# Designing a minibinder against a pyridoxamine 5'-phosphate oxidase family protein

The starting design is a 75-residue helical minibinder that sits against a pyridoxamine 5'-phosphate oxidase family protein from *Thermophilibacter mediterraneus*. All structures and outcomes here come from computational models assessed at the interface, not from measurements.

Target: MSSECVSAQSCIDLLRQIRDVSFATVDESGAPQARIIDIMLAEPGAAIFCTARGKEFYRQLVEDGRVVVTGLTEGFEMIRLQGRAHRLPEDQLGLCEHSGAAAGADATEEARTD

Starting binder: LSGLKEALPSEKMRAAFLHALPKVYMKGRKKGVVTKREVREAVREGRKKYGVSKKDEKVVADYLIEVAKERYPVQ

Predicted starting complex, target first:
Amino acid sequence: MSSECVSAQSCIDLLRQIRDVSFATVDESGAPQARIIDIMLAEPGAAIFCTARGKEFYRQLVEDGRVVVTGLTEGFEMIRLQGRAHRLPEDQLGLCEHSGAAAGADATEEARTD
Amino acid sequence: LSGLKEALPSEKMRAAFLHALPKVYMKGRKKGVVTKREVREAVREGRKKYGVSKKDEKVVADYLIEVAKERYPVQ
Repeated sequence: MSSECVSAQSCIDLLRQIRDVSFATVDESGAPQARIIDIMLAEPGAAIFCTARGKEFYRQLVEDGRVVVTGLTEGFEMIRLQGRAHRLPEDQLGLCEHSGAAAGADATEEARTD
Repeated sequence: LSGLKEALPSEKMRAAFLHALPKVYMKGRKKGVVTKREVREAVREGRKKYGVSKKDEKVVADYLIEVAKERYPVQ
């Protein structure tokens, strides 16, 4: 079975199906921060998400932008998406473009960047 | 549902859709159901904001109804 590692797009689609997922971000000091974020739309190579309340989350997106998104499917498979995120011009929305994705057993290892 | 540009070729149509999307999903999250009227109202707001034609407004609303059905009953 290769579907778990085959497509970054399938990871994006699964995160949208999970809906509420963890976004890990980097604060001003380089420390990790995380929030639960709603993945609203899957696009080719990207996820569109509703930004949570919290000015620090917005700041972390604007000033840094590195993210790792994680979710757990109903089948208990972990999905991990690494990428960069930024705000969209539309209020309350952001876009995350992936740079690496992993699912299942591969999600317990560091994601590849190619 | 990936391929927003394919479904909504105009930048203005996409902006109206993205304006309406979180409003519709918030109503669905609060009530467990969304009405077609609520979708059309949210899209009309985006139409006015971004200068979308009434013809294109209908296209945007119809597409958002289908997207919303992925998460909620639409009445």

The binder's opening loop lies against target Leu41 and Glu43. In its first helix, Leu18 meets target Glu90 and Leu93, while Leu21, Pro22 and Tyr25 gather around target Met40, and Arg29 pairs with target Asp20 and Asp38. From its third helix, Glu70 and Arg71 form salt bridges with target Arg16 and Asp38, respectively.

## Trial 1: tyrosine in place of Leu18

This swap is predicted to be detrimental to binding, relative to the starting design. Leucine rests on target Glu90 and Leu93, but the variant cannot be placed reliably, so its contacts offer no explanation. Leucine stays.

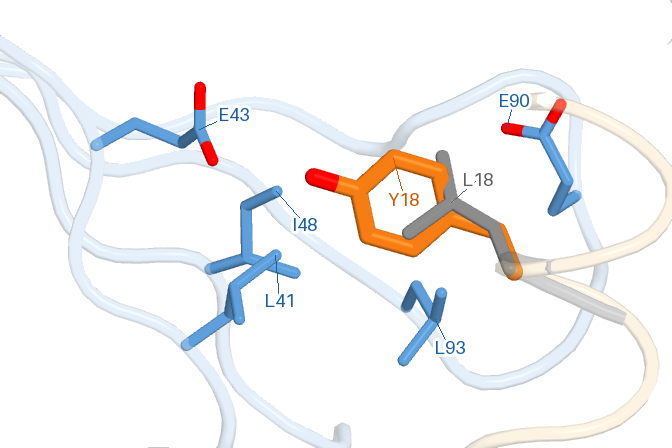
Tyrosine (orange) in place of Leu18 (gray), with target residues (blue) including Glu90 and Leu93. Each close-up shows one of several predicted models, with close polar atoms joined by dashes; the description keeps to bonds found in a majority of the models.

## Trial 2: leucine in place of Gly3

The variant's affinity is estimated to exceed that of the running best. Glycine only grazes the target, whereas leucine lies against target Glu43 and Pro44 and makes a backbone hydrogen bond to Glu43 as the binder shifts. Added nonpolar surface and reduced flexibility may steady the loop. The swap is kept.

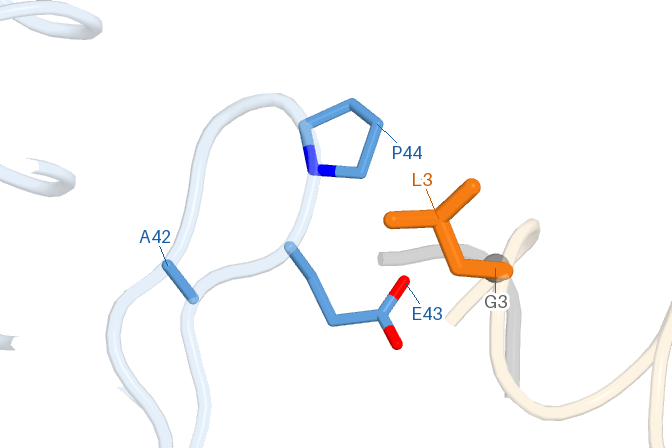
Leucine in place of Gly3, with target Ala42, Glu43 and Pro44.

## Trial 3: isoleucine in place of Leu3, glutamate in place of Arg14

Together these produce much looser predicted binding. No dependable pose emerges, although glutamate could be repelled by target Glu90 and Asp91, which the arginine brushes. Neither is kept.

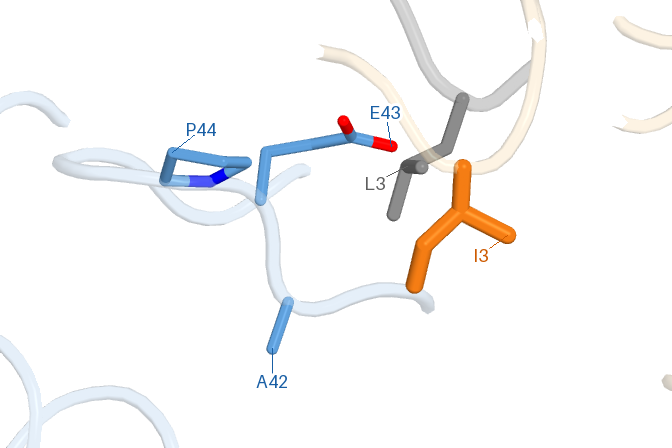
Isoleucine in place of Leu3, with target Glu43 and Pro44.

## Trial 4: glutamine in place of Leu1, threonine in place of Glu70

In this variant, modelled recognition of the target is better. Glutamine gives up leucine's packing against target Glu43, Ile48 and Leu88, and threonine replaces the salt bridge to target Arg16 with a hydrogen bond. These contacts do not readily explain the gain. Both swaps carry forward.

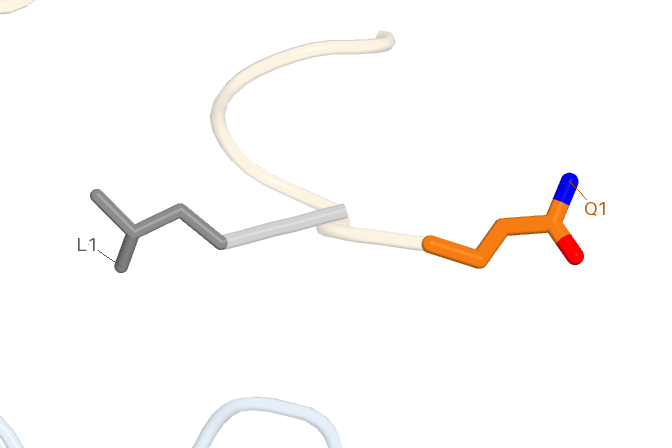
Glutamine in place of Leu1, with no target residue near enough to draw.

## Trial 5: threonine in place of Leu3, phenylalanine in place of Leu18, arginine in place of Lys69

Should these be adopted, the target is expected to be held far more weakly. Phenylalanine reaches target Ile48, Leu88 and Leu93, but threonine loses the backbone hydrogen bond to target Glu43, and the shifted binder's Pro22 leaves target Met40. Position 69 makes no lasting contact either way. All are discarded.

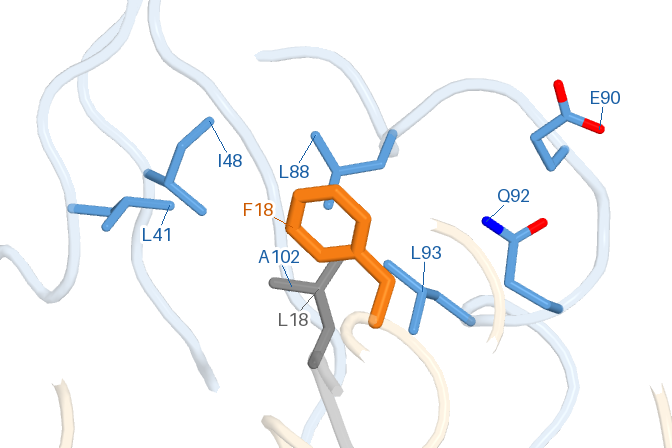
Phenylalanine in place of Leu18, with target Ile48, Leu88 and Leu93.

## Trial 6: phenylalanine in place of Leu18

With this swap alone, computed affinity decreases. The ring presses against target Leu41, Ile48 and Leu88, which leucine only skims. More contact need not mean a better fit, and a rigid ring may suit this patch poorly. Leucine remains.

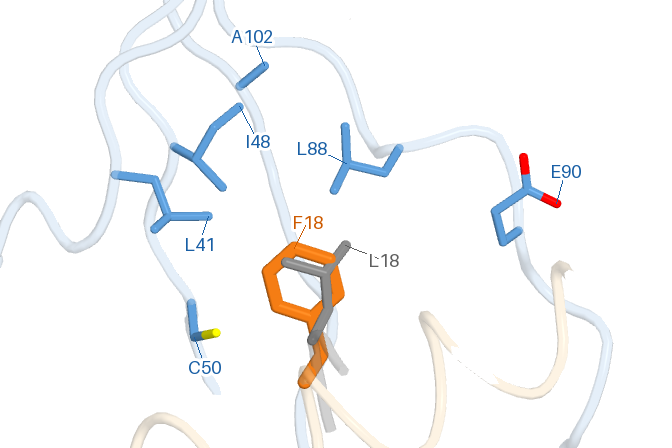
Phenylalanine in place of Leu18, with target Leu41, Ile48 and Leu88.

## Trial 7: histidine in place of Arg14, glutamate in place of Thr70

The pair is predicted to be strongly detrimental to binding. In the running best, Arg14 forms a salt bridge with target Glu90, which the shorter, mostly uncharged histidine loses. Glutamate restores the bridge to target Arg16, but the two effects cannot be separated. Both are dropped.

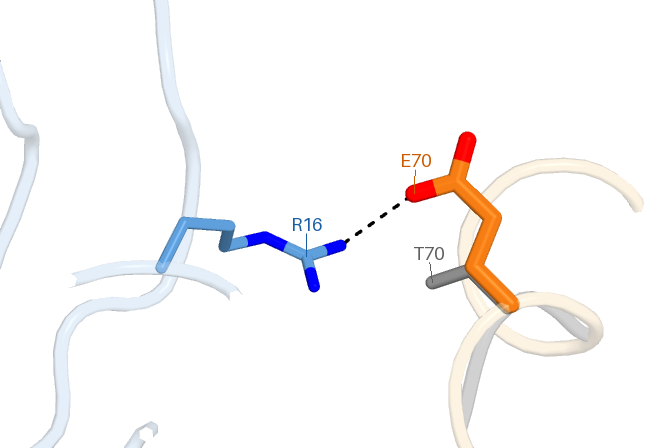
Glutamate in place of Thr70, with target Arg16.

## Trial 8: glutamate in place of Arg14, isoleucine in place of Arg71

Estimated affinity is far below that of the running best. The salt bridges to target Glu90 and Asp38 disappear and the binder moves. Isoleucine finds target Met40, probably a poor exchange for the lost charge pairing. Both arginines stay.

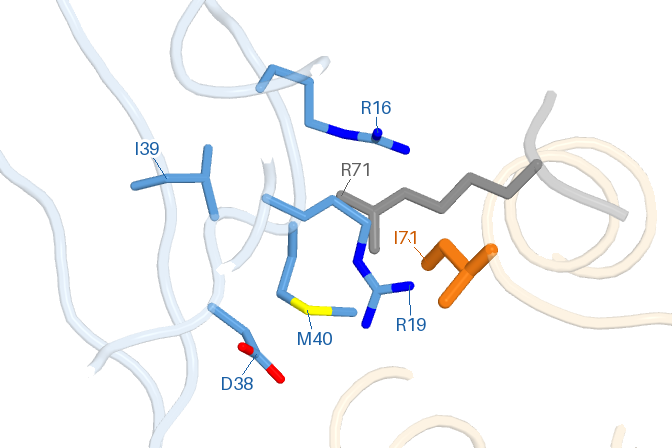
Isoleucine in place of Arg71, with target Arg19, Asp38 and Met40.

## Trial 9: phenylalanine in place of Leu21, lysine in place of Arg29, alanine in place of Val67

These swaps give much looser predicted binding. Leu21 normally covers target Met40 and Leu41, and Arg29 bridges target Asp20 and Asp38. The variant's placement is too uncertain to show what changes, and it is set aside.

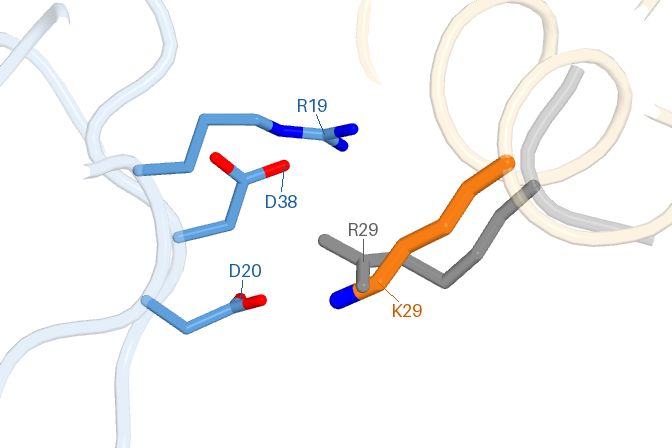
Lysine in place of Arg29, with target Arg19, Asp20 and Asp38.

## Trial 10: proline in place of Ser2, isoleucine in place of Glu11, asparagine in place of Tyr72

Modelled recognition is better in this variant. Proline and asparagine give up hydrogen bonds to target Glu43 and Arg19, while isoleucine settles against target Pro89 and Glu90, which glutamate hardly reaches. Replacing a negative charge near Glu90 with nonpolar surface plausibly helps, though that swap is not tested alone. All three join the running best.

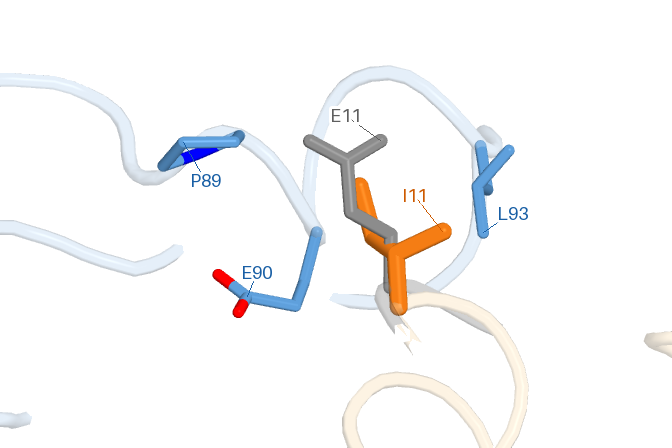
Isoleucine in place of Glu11, with target Pro89, Glu90 and Leu93.

## Trial 11: methionine in place of Lys49, isoleucine in place of Tyr50

With these swaps, the target is expected to be held much more weakly. The original second-helix residues together cover target Leu93 and Leu95. Their replacements scarcely touch the target and the pose shifts, suggesting that reach and shape matter alongside hydrophobicity. Neither is retained.

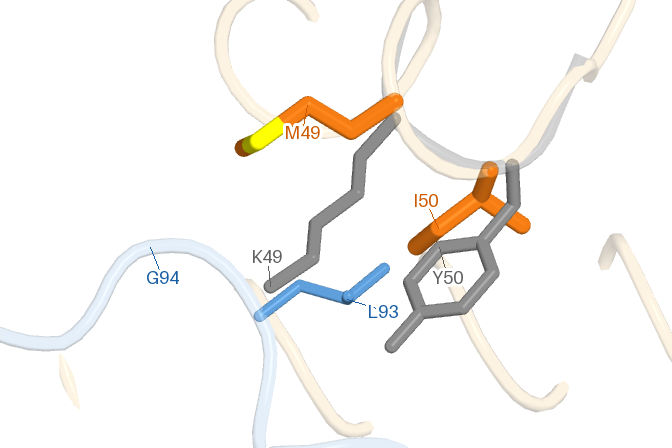
Isoleucine in place of Tyr50 and methionine in place of Lys49, with target Leu93 and Gly94.

## Trial 12: alanine in place of Pro22, serine in place of Arg29, alanine in place of Val67

Computed affinity falls sharply. Serine, short and neutral, loses the salt bridges to target Asp20 and Asp38. As the binder shifts, position 22 moves from target Met40 to Gly100, and Ala67 gains a backbone hydrogen bond to target Arg16. The running best stands.

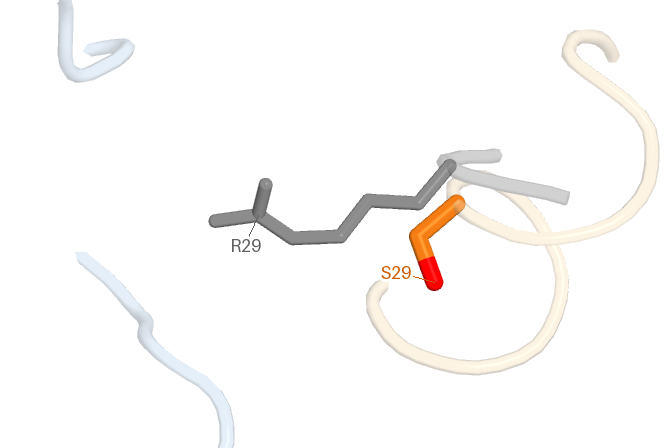
Serine in place of Arg29, with no target residue near enough to draw.

## Trial 13: tyrosine in place of Leu18, leucine in place of Tyr50, glutamine in place of Arg71

This combination is predicted to be detrimental to binding. Tyrosine adds a hydrogen bond to target Glu43, and leucine preserves contact with target Leu93 and Leu95. Glutamine, however, loses the salt bridge to target Asp38, which may offset any gain. None carries forward.

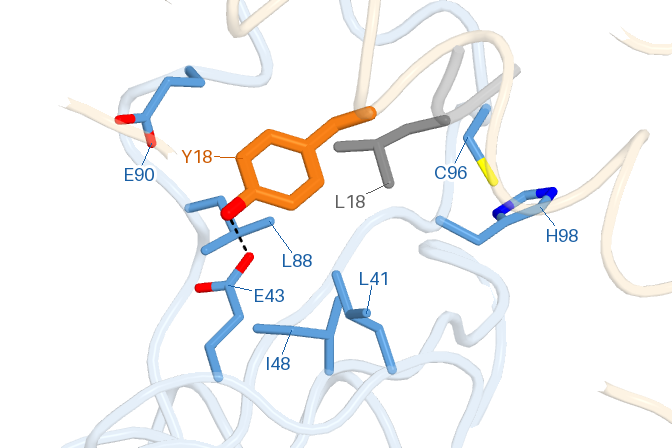
Tyrosine in place of Leu18, with target Glu43, Ile48, Leu88 and Glu90.

## Trial 14: phenylalanine in place of Leu18, isoleucine in place of Leu21, valine in place of Tyr50

Affinity is estimated to be lower than that of the running best. Phenylalanine again touches more surface, while isoleucine loses target Leu41 and valine loses target Leu93. Trial 6 suggests the ring alone could account for the decline. All are dropped.

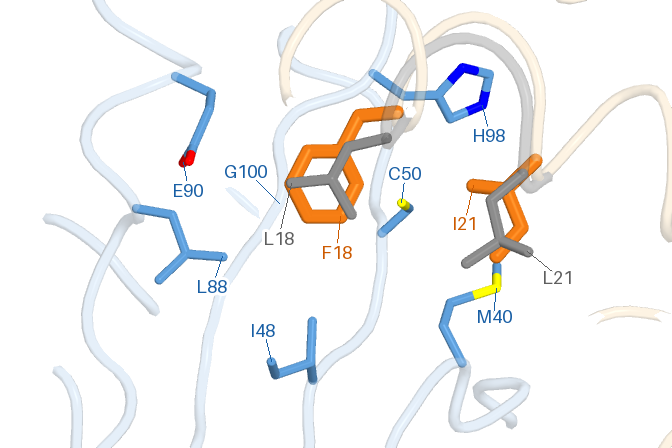
Phenylalanine in place of Leu18 and isoleucine in place of Leu21, with target Met40, Ile48 and Leu88.

## Trial 15: glutamine in place of Leu18

This swap produces far looser predicted binding. Leucine lies against target Glu90, whereas the variant has no trustworthy pose. Since the two side chains are similar in size, polarity is a plausible cause. Leucine stays.

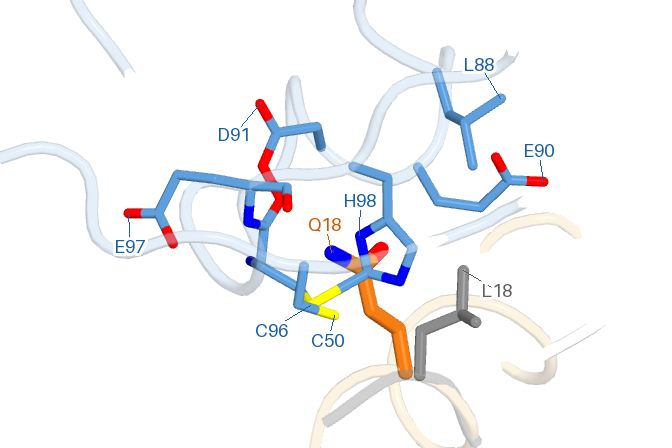
Glutamine in place of Leu18, with target Cys50, Leu88 and Glu90.

## Trial 16: tyrosine in place of Leu3, lysine in place of Arg29, glutamate in place of Thr70

Modelled recognition is much poorer. In a shifted pose, tyrosine hydrogen-bonds to target Gln9 and Asp13, and glutamate pairs with target Arg16. Lysine keeps the positive charge yet loses target Asp20 and Asp38, perhaps because spanning them takes arginine's broad guanidinium group. The swaps are discarded.

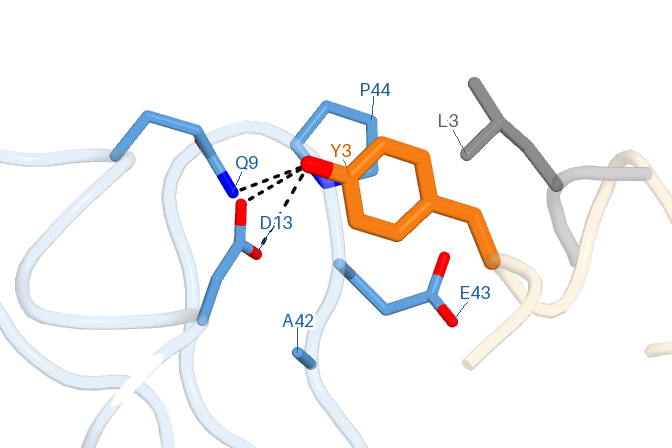
Tyrosine in place of Leu3, with target Gln9, Asp13, Glu43 and Pro44.

## Trial 17: serine in place of Leu3, aspartate in place of Tyr25, lysine in place of Tyr50

Should these be adopted, the predicted hold on the target is far weaker. Aspartate forms a salt bridge with target Arg16 but gives up tyrosine's packing and hydrogen bond at target Met40. Serine retains only target Pro44, and lysine leaves target Leu93 and Leu95. Lost nonpolar contact probably contributes, and none is kept.

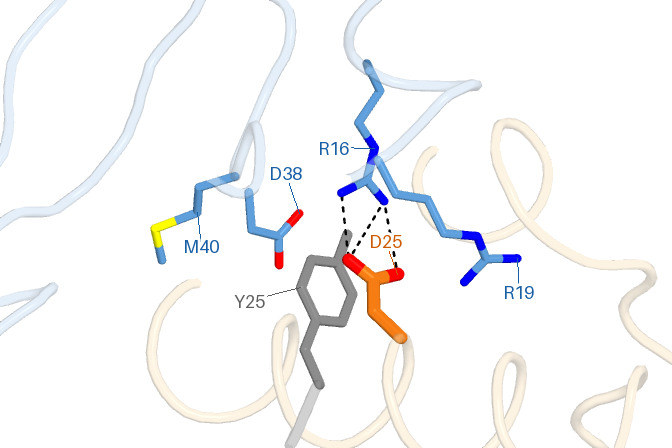
Aspartate in place of Tyr25, with target Arg16, Asp38 and Met40.

## The final design and what the target favors

The best design combines the swaps of trials 2, 4 and 10, giving the binder Gln1, Pro2, Leu3, Ile11, Thr70 and Asn72. It is predicted to bind far better than the start, with a confidently modelled interface.

Final binder: QPLLKEALPSIKMRAAFLHALPKVYMKGRKKGVVTKREVREAVREGRKKYGVSKKDEKVVADYLIEVAKTRNPVQ

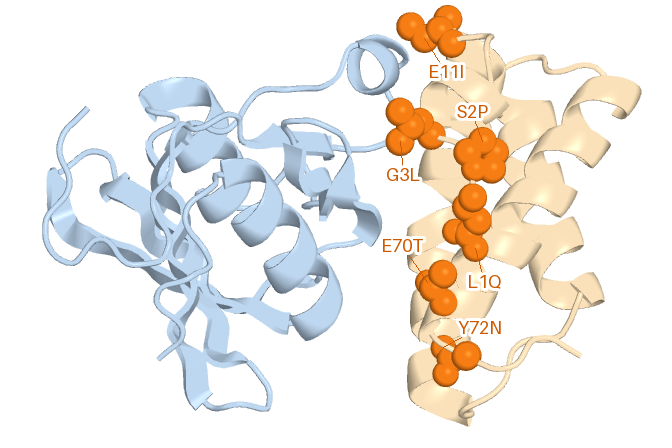
The final complex, with the target pale blue, the binder pale orange and changed side chains as orange spheres.

The predictions favor arginines facing the target's acids: binder Arg14 at Glu90, Arg29 at Asp20 and Asp38, and Arg71 at Asp38. They also favor nonpolar packing, with binder Leu3 at target Glu43 and Pro44, Ile11 at target Pro89, and Leu21, Pro22 and Tyr25 around target Met40. Binder Lys49 and Tyr50 reach the target's Leu93 and Leu95 patch, while the hydroxyl-bearing Tyr25 and Thr70 hydrogen-bond to target Arg16.

Most of these preferences are inferred from grouped swaps. The clearest are for leucine over glycine at binder position 3, and for leucine over aromatic or polar side chains at position 18. The predictions also discourage replacing the interface arginines or putting charged residues in place of Tyr25 and Tyr50, even when new contacts appear.